Nanobody design against a Synechococcus RNA polymerase sigma-70 region 4 domain-containing protein

Target sequence: MASLGEPAHACAEDEQLDWLKSVLHQLEGMTGMVLQAHLIEGQSLKDLAQAMNCSRSSLRRHLHEGLSTLREWARRDGLIHVQTR

Starting nanobody, numbered sequentially along the chain like the target: QVQLVESGGGPVEAGGSLRLSCAASGRTDDIQLIAWFRQAPGKEREFLSVLLWELGLTSIADSVKGRFTMSRDPAKITVYLQMNGLKPEDTAVYYCAASRTGGLSAARRPEAYDDWGQGTQVTVSS

Backbone model:
Amino acid sequence: MASLGEPAHACAEDEQLDWLKSVLHQLEGMTGMVLQAHLIEGQSLKDLAQAMNCSRSSLRRHLHEGLSTLREWARRDGLIHVQTR
Amino acid sequence: QVQLVESGGGPVEAGGSLRLSCAASGRTDDIQLIAWFRQAPGKEREFLSVLLWELGLTSIADSVKGRFTMSRDPAKITVYLQMNGLKPEDTAVYYCAASRTGGLSAARRPEAYDDWGQGTQVTVSS
């Protein structure tokens, strides 16, 4: 019979983090890289701008666009409920 | 700096429920993570849950999964910890913490958090 004693996959609250990790790889290009580095790894936009040799305002734009997309996907997938009013 | 104020603690009988609140004020624009920790006498601070503010997503420690739930009020910088099925071993001071720069990979470590509340005592009697 199935070995139901593997509790990590039964951890309902971790489903949101698993969802986030899964969908981050679906964001292409710079936007995906910025979100991964910032949200998962905790790199500041200042440090990222230096490492990638680009402006902080460019990185903020990618972050804003990526977060907007992630909120839309989270709503679509039923993980969050944005206040409707 | 961010000021964090916990409330909602107190005595409760085993099997009971409490809802803790953490209100943030001050320079809250950059908050990326808000987390709940607890510390029982003679023990280290224990991670309970974290919320990624920008997305409203949460993660919860295995030790309290199924009993504790974290949520937020999107209209204000306030988070909640709903605690059900309380046991005497849940007796501890419960802390709220906030991080402006931490990522989810470090969220379970107290060192990732910049600002801490003073804590609220939860005492579960048998």
């Amino acid at each position: 019979m199935a070995s139901l004693g593997e509790p990590a996959h039964a951890c309902a609250e971790d489903e949101q983090l698993d969802w986030l990790k899964s969908v981050l790889h679906q964001l292409e290009g710079m936007t995906g890289m910025v979100l991964q580095a910032h949200l998962i790894e905790g790199q500041s936009l200042k440090d990222l701008a230096q490492a990638m040799n680009c402006s902080r305002s460019s990185l903020r734009r990618h972050l804003h666009e990526g977060l907007s997309t992630l909120r839309e996907w989270a709503r679509r997938d039923g993980l969050i409920h944005v206040q409707t009013r | 700096q961010v000021q964090l104020v916990e409330s909602g603690g107190g005595p409760v009988e085993a099997g009971g429920s409490l809802r803790l609140s953490c209100a943030a004020s001050g320079r809250t624009d950059d908050i990326q993570l808000i987390a709940w920790f607890r510390q029982a006498p003679g023990k280290e601070r224990e991670f309970l849950s974290v919320l990624l503010w920008e997305l409203g997503l949460t993660s919860i420690a295995d030790s309290v999964k199924g009993r504790f739930t974290m949520s937020r009020d999107p209209a204000k910088i306030t988070v909640y910890l709903q605690m059900n099925g309380l046991k005497p071993e849940d007796t501890a001071v419960y802390y709220c913490a906030a991080s402006r720069t931490g990522g989810l990979s470090a969220a379970r470590r107290p060192e990732a958090y910049d600002d801490w509340g003073q804590g609220t005592q939860v005492t579960v009697s048998s």

All structures and binding effects here are model predictions, and experiments might show something different.

1. Following L52->F and E54->L, both in the binder's CDR2, the target is predicted to be bound worse than by the starting design. F52 lies against target L39, as the leucine did. L54 keeps the contact with target L67 and the backbone hydrogen bond to target R71, but cannot form glutamate's salt bridge with that arginine. Binder L55 also loses touch with R71, while binder I60 gains a backbone hydrogen bond to target D14. The added bulk, the lost charge or both could be responsible, and neither edit is kept.

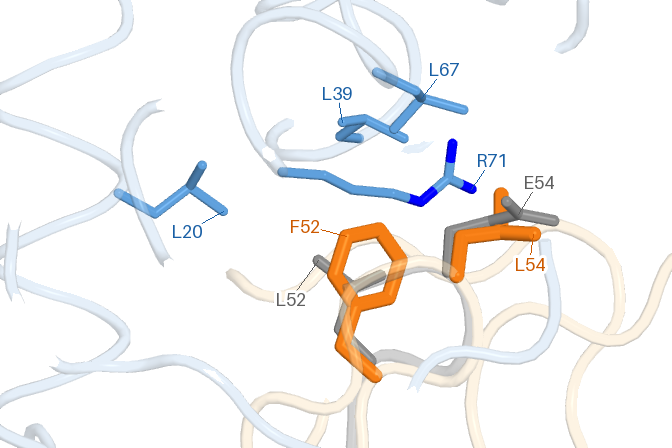
L52->F and E54->L near target L20, L39, L67 and R71, with old side chains gray, new ones orange and target residues blue. These views use one predicted model apiece and draw its polar contacts as dashes; the description keeps to bonds found in a majority of the models.

2. The L104->M mutant, in CDR3, should bind the target about as well as the best design so far, which is still the starting one. Methionine preserves the packing on target L17 and the backbone pairing with target L39, though the pairing with target I40 goes. Framework R72 of the binder picks up a contact with target Q83. One hydrophobic side chain seems to stand in for the other, and the edit is not adopted.

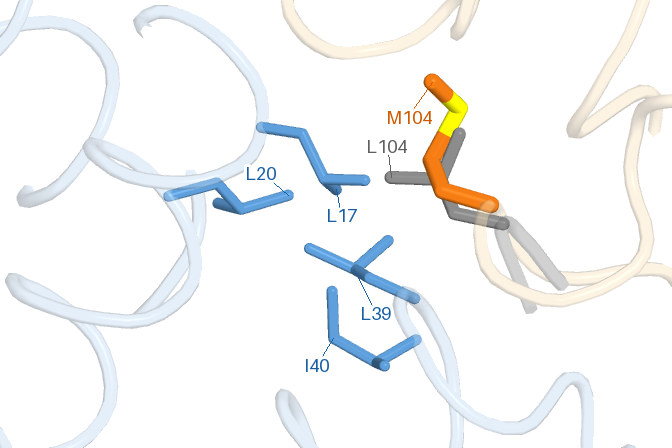
L104->M beside target L17, L20, L39 and I40.

3. Predicted binding, given L52->Y in CDR2 and R108->L in CDR3, drops sharply. No reliable complex emerges, so there are no new contacts to read. Binder L52 rests on target L39, while binder R108 has no consistent partner. A larger, more polar ring at 52 may fit poorly, but the two edits cannot be separated, and both are dropped.

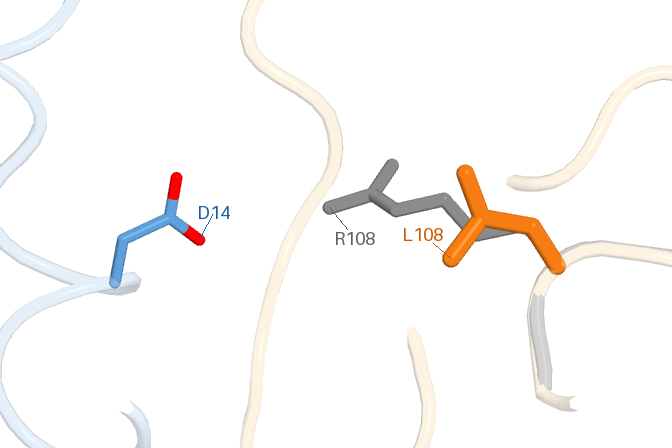
R108->L near target D14, with the mutant laid onto the earlier design's pose.

4. Following L55->V in CDR2, the target is expected to be bound about as well as by the best design so far. Leucine reaches target L67, L70 and R71, whereas the shorter valine holds only L70. Binder E54 trades its salt bridge with R71 for a hydrogen bond to target H38, which suggests that the bridge is replaceable. The starting design stays in place.

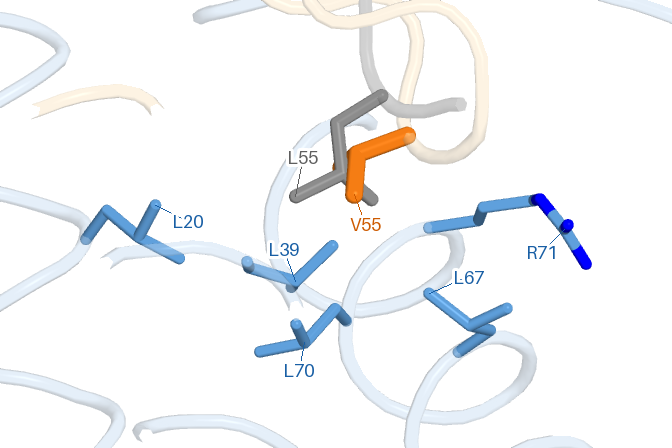
L55->V among target L20, L39, L67, L70 and R71.

5. The mutant with L55->R and L57->I, both in CDR2, should bind the target far less avidly than the best design so far. It has no dependable modelled pose. Binder L55 sits against target L67, L70 and R71, and binder L57 against target W19, L20 and L79. Arginine at 55 would bring a positive charge to a largely hydrophobic patch that already borders one. That is a plausible cause, although the branched isoleucine may contribute. Both edits are discarded.

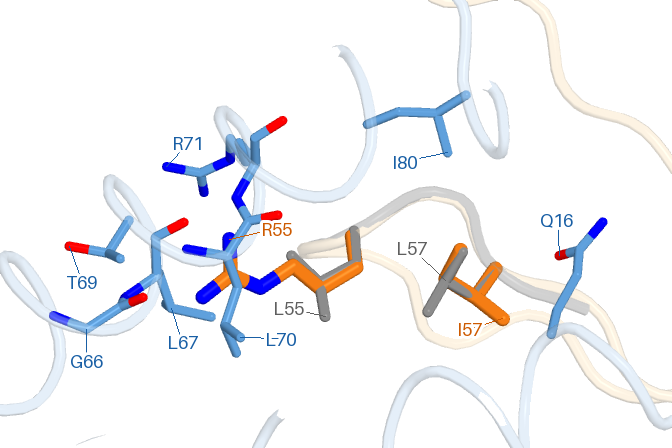
L55->R and L57->I laid onto the earlier design's pose, near target Q16, L67, L70, R71 and I80.

6. Computed binding, given G56->H and T58->Y in CDR2, drops. Histidine packs against target I80, which glycine only grazes, and tyrosine retains threonine's backbone hydrogen bond to target Q16. These contacts do not explain the decline. The loop may need glycine's flexibility or have little room for two rings, and the pair is set aside.

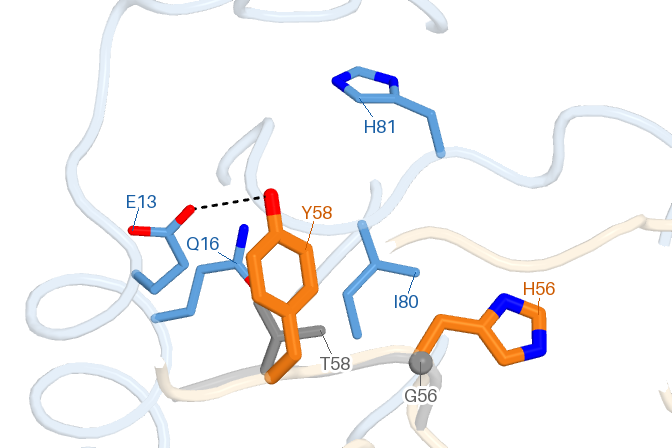
G56->H and T58->Y near target E13, Q16, I80 and H81.

7. Following L52->V and L55->I in CDR2, the target is predicted to be bound about as well as by the best design so far. V52 nearly loses contact with target L39, and I55 keeps target L67 and L70 while releasing R71. Both positions appear to tolerate another aliphatic residue, even with less packing. Neither edit is carried forward.

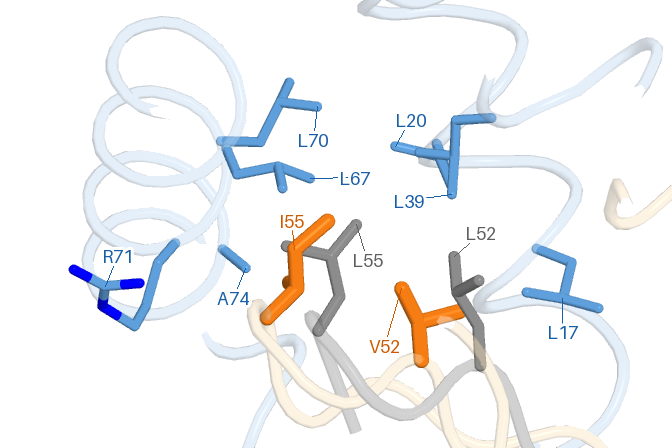
L52->V and L55->I near target L20, L39, L67, L70 and R71.

8. The L57->S mutant, in CDR2, should bind the target more avidly than the best design so far. Serine gives up leucine's packing on target W19 and L20, keeps target L79, and both touches and hydrogen bonds to target Q16. The binder shifts: its T58 pairs backbone to backbone with L79, and its S59 also engages Q16. The move costs binder Q32 its packing on target H38, and binder E54 and L55 their salt bridge and packing, respectively, with target R71. A small polar side chain probably lets the loop settle into a better hydrogen-bonded position. This becomes the best design so far.

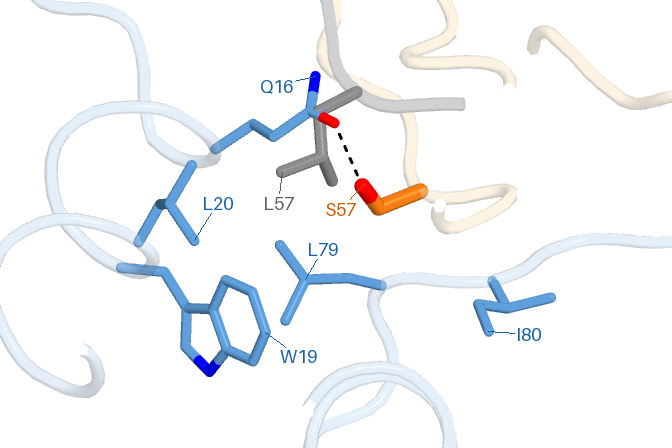
L57->S among target Q16, W19, L20, L79 and I80.

9. Predicted binding, given L52->Q in CDR2 and S105->F in CDR3, falls steeply, and the model cannot place the binder with any certainty. Binder L52 lightly brushes target Q16, L20 and L39, while binder S105 hydrogen bonds to the backbone of target I40 through both its own backbone and its hydroxyl. Phenylalanine lacks that hydroxyl, and glutamine puts a polar group near two leucines. Either could matter, and only L57->S stays.

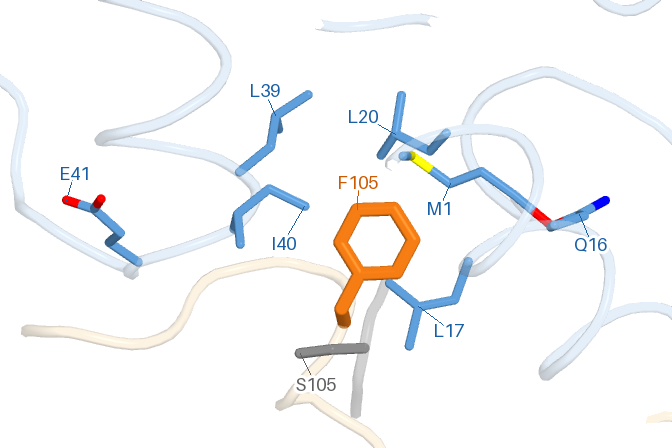
S105->F near target Q16, L17, L20, L39, I40 and E41.

10. Following Q32->K in CDR1, the target is expected to be bound about as well as by the best design so far. Glutamine only skims target H38 in this pose, whereas lysine hydrogen bonds to its backbone. Binder R108 meanwhile loses a hydrogen bond to the backbone of target A12, so the gain and loss may cancel. The edit is not taken up.

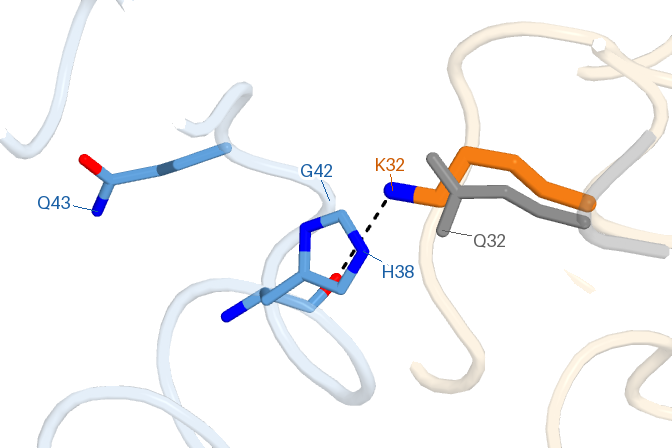
Q32->K near target H38, G42 and Q43.

11. The mutant with S59->R in CDR2 and G102->P in CDR3 should bind the target much less avidly than the best design so far. No credible pose is found. Binder S59 hydrogen bonds to target D14 and Q16, and arginine may be too long for that spot despite the acidic neighbours. Proline would constrain the loop where binder G102 just meets target G42. The effects cannot be told apart, and both edits are rejected.

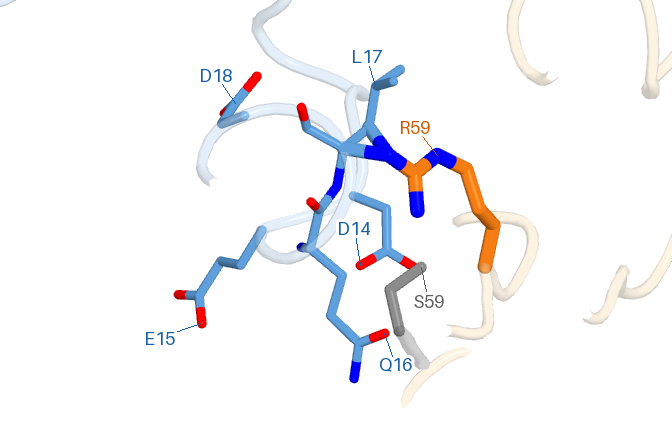
S59->R beside target D14, E15, Q16, L17 and D18.

12. Computed binding, given L104->M and S105->R in CDR3, rises. M104 adds target D14 and L20 to leucine's contacts with target Q16 and L17, and keeps the backbone pairing with target L39 and I40. R105 loses serine's side-chain hydrogen bond but still holds I40 and forms a salt bridge with target E41, although it comes close to the positive target K21. Binder R108 swaps its bond to target A12 for a salt bridge with D14, and binder T58 adds a hydrogen bond to the backbone of target L79. Broader packing and charge pairing may both help. L104->M alone makes little difference before the pose shifts, but neither edit is isolated in this background. Both join L57->S in the best design so far.

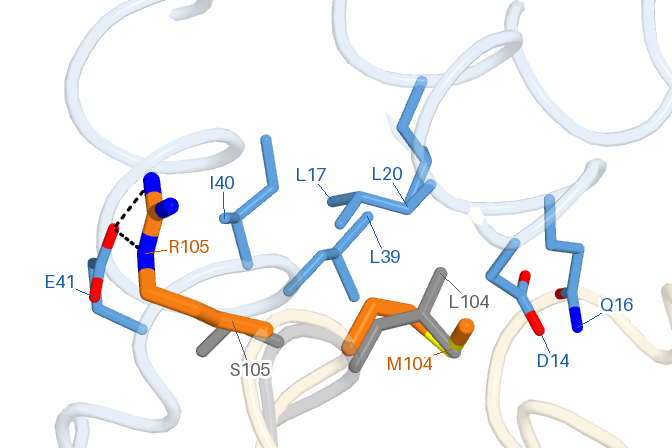
L104->M and S105->R with target D14, Q16, L17, L20, L39, I40 and E41.

13. Following L52->H in CDR2 and R105->K in CDR3, the target is predicted to be bound far worse than by the best design so far. The complex is too uncertain to interpret. Lysine retains the positive charge but may not reproduce arginine's contacts with target I40 and E41. Histidine replaces a leucine lying on target L39, and every mutant so far with a ring or polar group at 52 has fared worse, always alongside a second edit. Neither edit is kept.

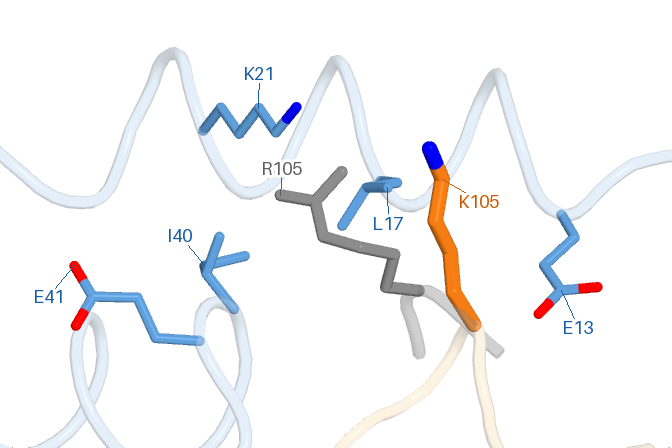
R105->K near target E13, L17, K21, I40 and E41.

14. The G56->T mutant, in CDR2, should bind the target far less avidly than the best design so far. Glycine makes only glancing contact with target L79 and I80, while threonine packs on I80 and pairs with the backbone of target H81. Binder Q32 also gains a bond to the backbone of target H38. However, binder V50 loses its backbone hydrogen bond to target Q16, binder S57 its packing on Q16, and binder E54 its hydrogen bond to H38. A side chain at 56 probably disturbs the loop, which also fits the histidine mutant. Glycine stays.

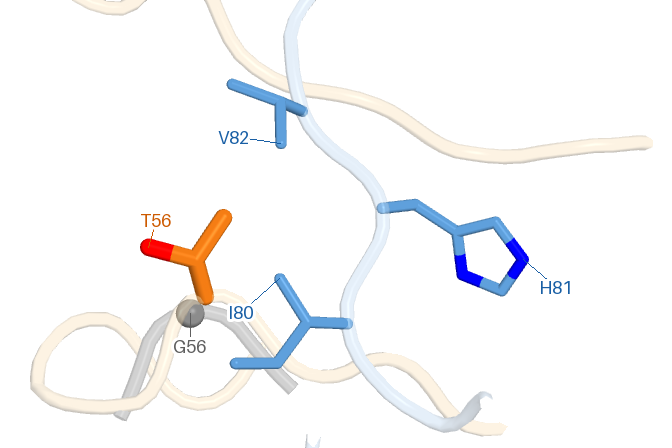
G56->T beside target I80, H81 and V82.

15. Predicted binding, given Q32->K in CDR1 and L55->V in CDR2, rises. K32 turns a faint contact with target H38 into a hydrogen bond to its backbone. V55 keeps target L70 and exchanges target L39 and L67 for W19. Binder R108 returns from its salt bridge with target D14 to the backbone of target A12. Each edit alone is roughly neutral in an earlier design, so the gain may come from their combination or from the changed background. Both are carried into the best design so far.

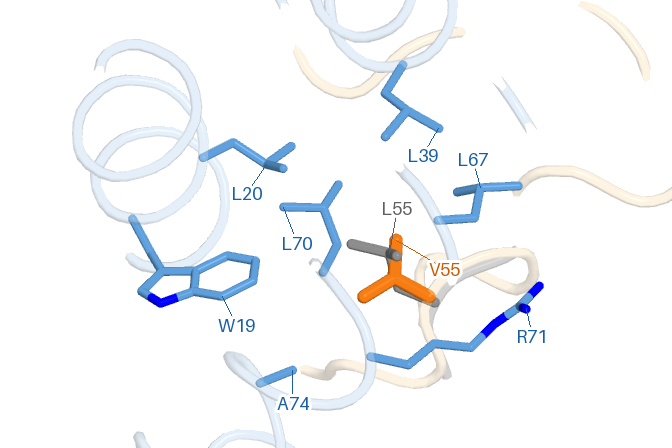
L55->V among target W19, L20, L39, L67, L70, R71 and A74.

16. Following G56->K in CDR2 and R108->K in CDR3, the target is expected to be bound much worse than by the best design so far. The mutant finds no convincing pose. Binder R108 lies against target A12 and D14 and bonds to the A12 backbone, which lysine may not match. Losing the glycine next to target L79 and I80 could be enough, given the result with threonine. Both edits are dropped.

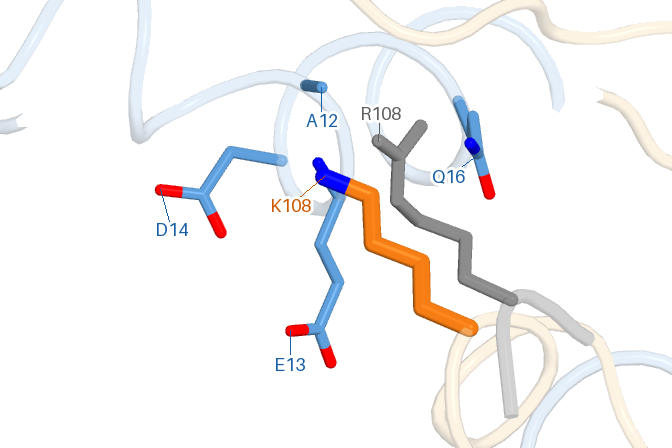
R108->K near target A12, E13, D14 and Q16.

17. The S59->W mutant, in CDR2, should bind the target far less avidly than the best design so far. Serine hydrogen bonds to target D14 and Q16 and rests on E15 and Q16. With tryptophan the binder moves, and the ring lands on target L24, H25, G32, M33 and Q36. Binder V50, E54 and V55 lose their links to target Q16, H38 and W19, respectively. The original site seems too tight for a large residue, consistent with the arginine mutant, so serine remains.

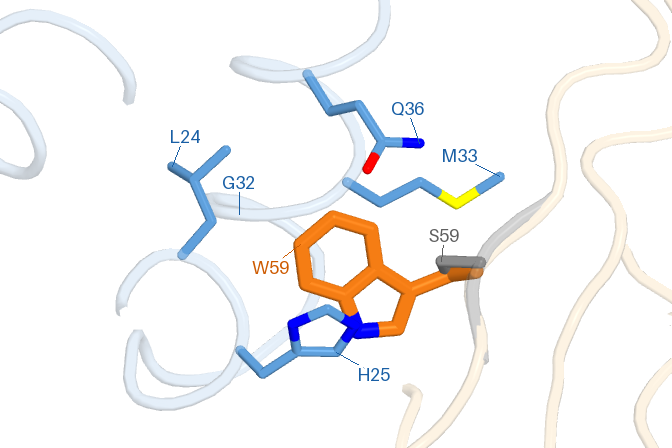
S59->W against target L24, H25, G32, M33 and Q36, with the old binder laid onto the new pose.

18. Computed binding, given G103->W in CDR3, drops sharply, leaving no trustworthy pose. Binder G103 passes lightly along target L39, I40, E41 and G42, just before binder M104 and R105 pair with the target backbone. There may be no room for tryptophan, or the loop may need a shape that glycine allows. The edit is not kept.

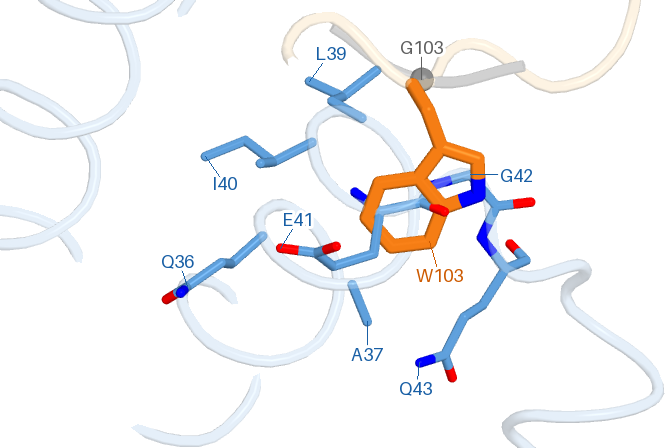
G103->W laid onto the earlier design's pose, near target Q36, A37 and L39 through Q43.

19. Following V50->I in CDR2 and G103->P in CDR3, the target is predicted to be bound far worse than by the best design so far. I50 lies on target M33 instead of making valine's backbone hydrogen bond to target Q16. P103 leaves target L39 through G42 and only brushes target M30. Binder S59 and M104 lose their packing on target E15 and D14, respectively. A need for glycine at 103 would fit both this and the tryptophan mutant, though V50->I may share the blame. Neither edit is adopted.

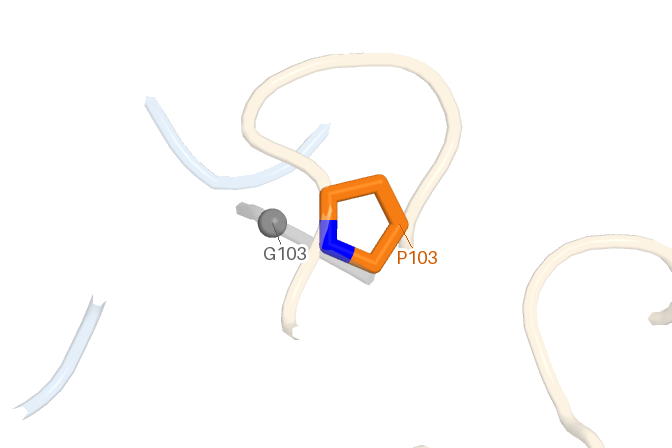
G103->P with the old binder laid onto the new pose, where no target residue is close enough to be drawn.

The best design overall is mutant 15, which carries Q32->K, L55->V, L57->S, L104->M and S105->R. It is predicted to bind far better than the starting design, and its interface is modelled with confidence.

Final sequence: QVQLVESGGGPVEAGGSLRLSCAASGRTDDIKLIAWFRQAPGKEREFLSVLLWEVGSTSIADSVKGRFTMSRDPAKITVYLQMNGLKPEDTAVYYCAASRTGGMRAARRPEAYDDWGQGTQVTVSS

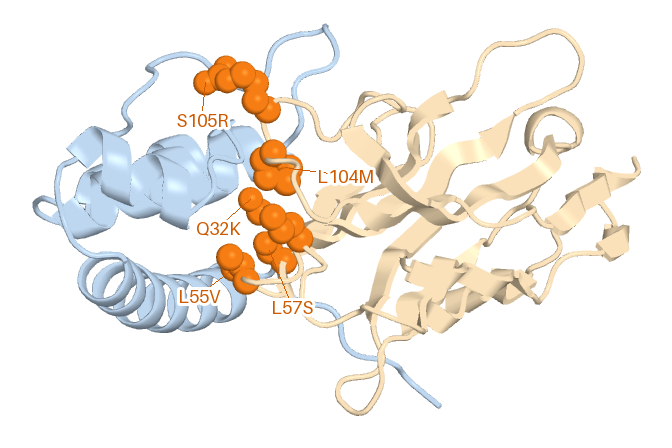
The whole final complex, with the target pale blue, the binder pale orange and the side chains that differ from the start as orange spheres.

The predictions favor a binder whose CDR2 and CDR3 converge on target Q16 and pair with the target backbone on either side. In CDR2, they favor small polar residues at 57 and 59, which hydrogen bond to Q16 along with the backbone of V50, while T58 pairs with target L79. Position 55 suits a compact aliphatic residue against target W19 and L70, and 52 is safest left aliphatic near target L39. Binder E54 holds target H38, L39, L67 and R71 without needing a salt bridge.

In CDR3, the favored arrangement is a flexible hydrophobic residue at 104 against target L17 and L20, and arginine at 105 beside target E41, with their backbones bonded to target L39 and I40. Binder R108 covers target A12 and D14, and K32 in CDR1 reaches the backbone of target H38. The binder's framework also contributes, with K65 forming a salt bridge to target E15, and S71, R72 and Y80 lying along target H81 and Q83.

The predictions argue most directly against replacing the binder's glycines at 56 and 103 or putting bulk at 59. Rings or polar groups at 52, arginine at 55, proline at 102, and phenylalanine or lysine at 105 also appear only in mutants predicted to bind worse, as do replacements of E54 and R108, but always with a second edit, so those warnings are less certain.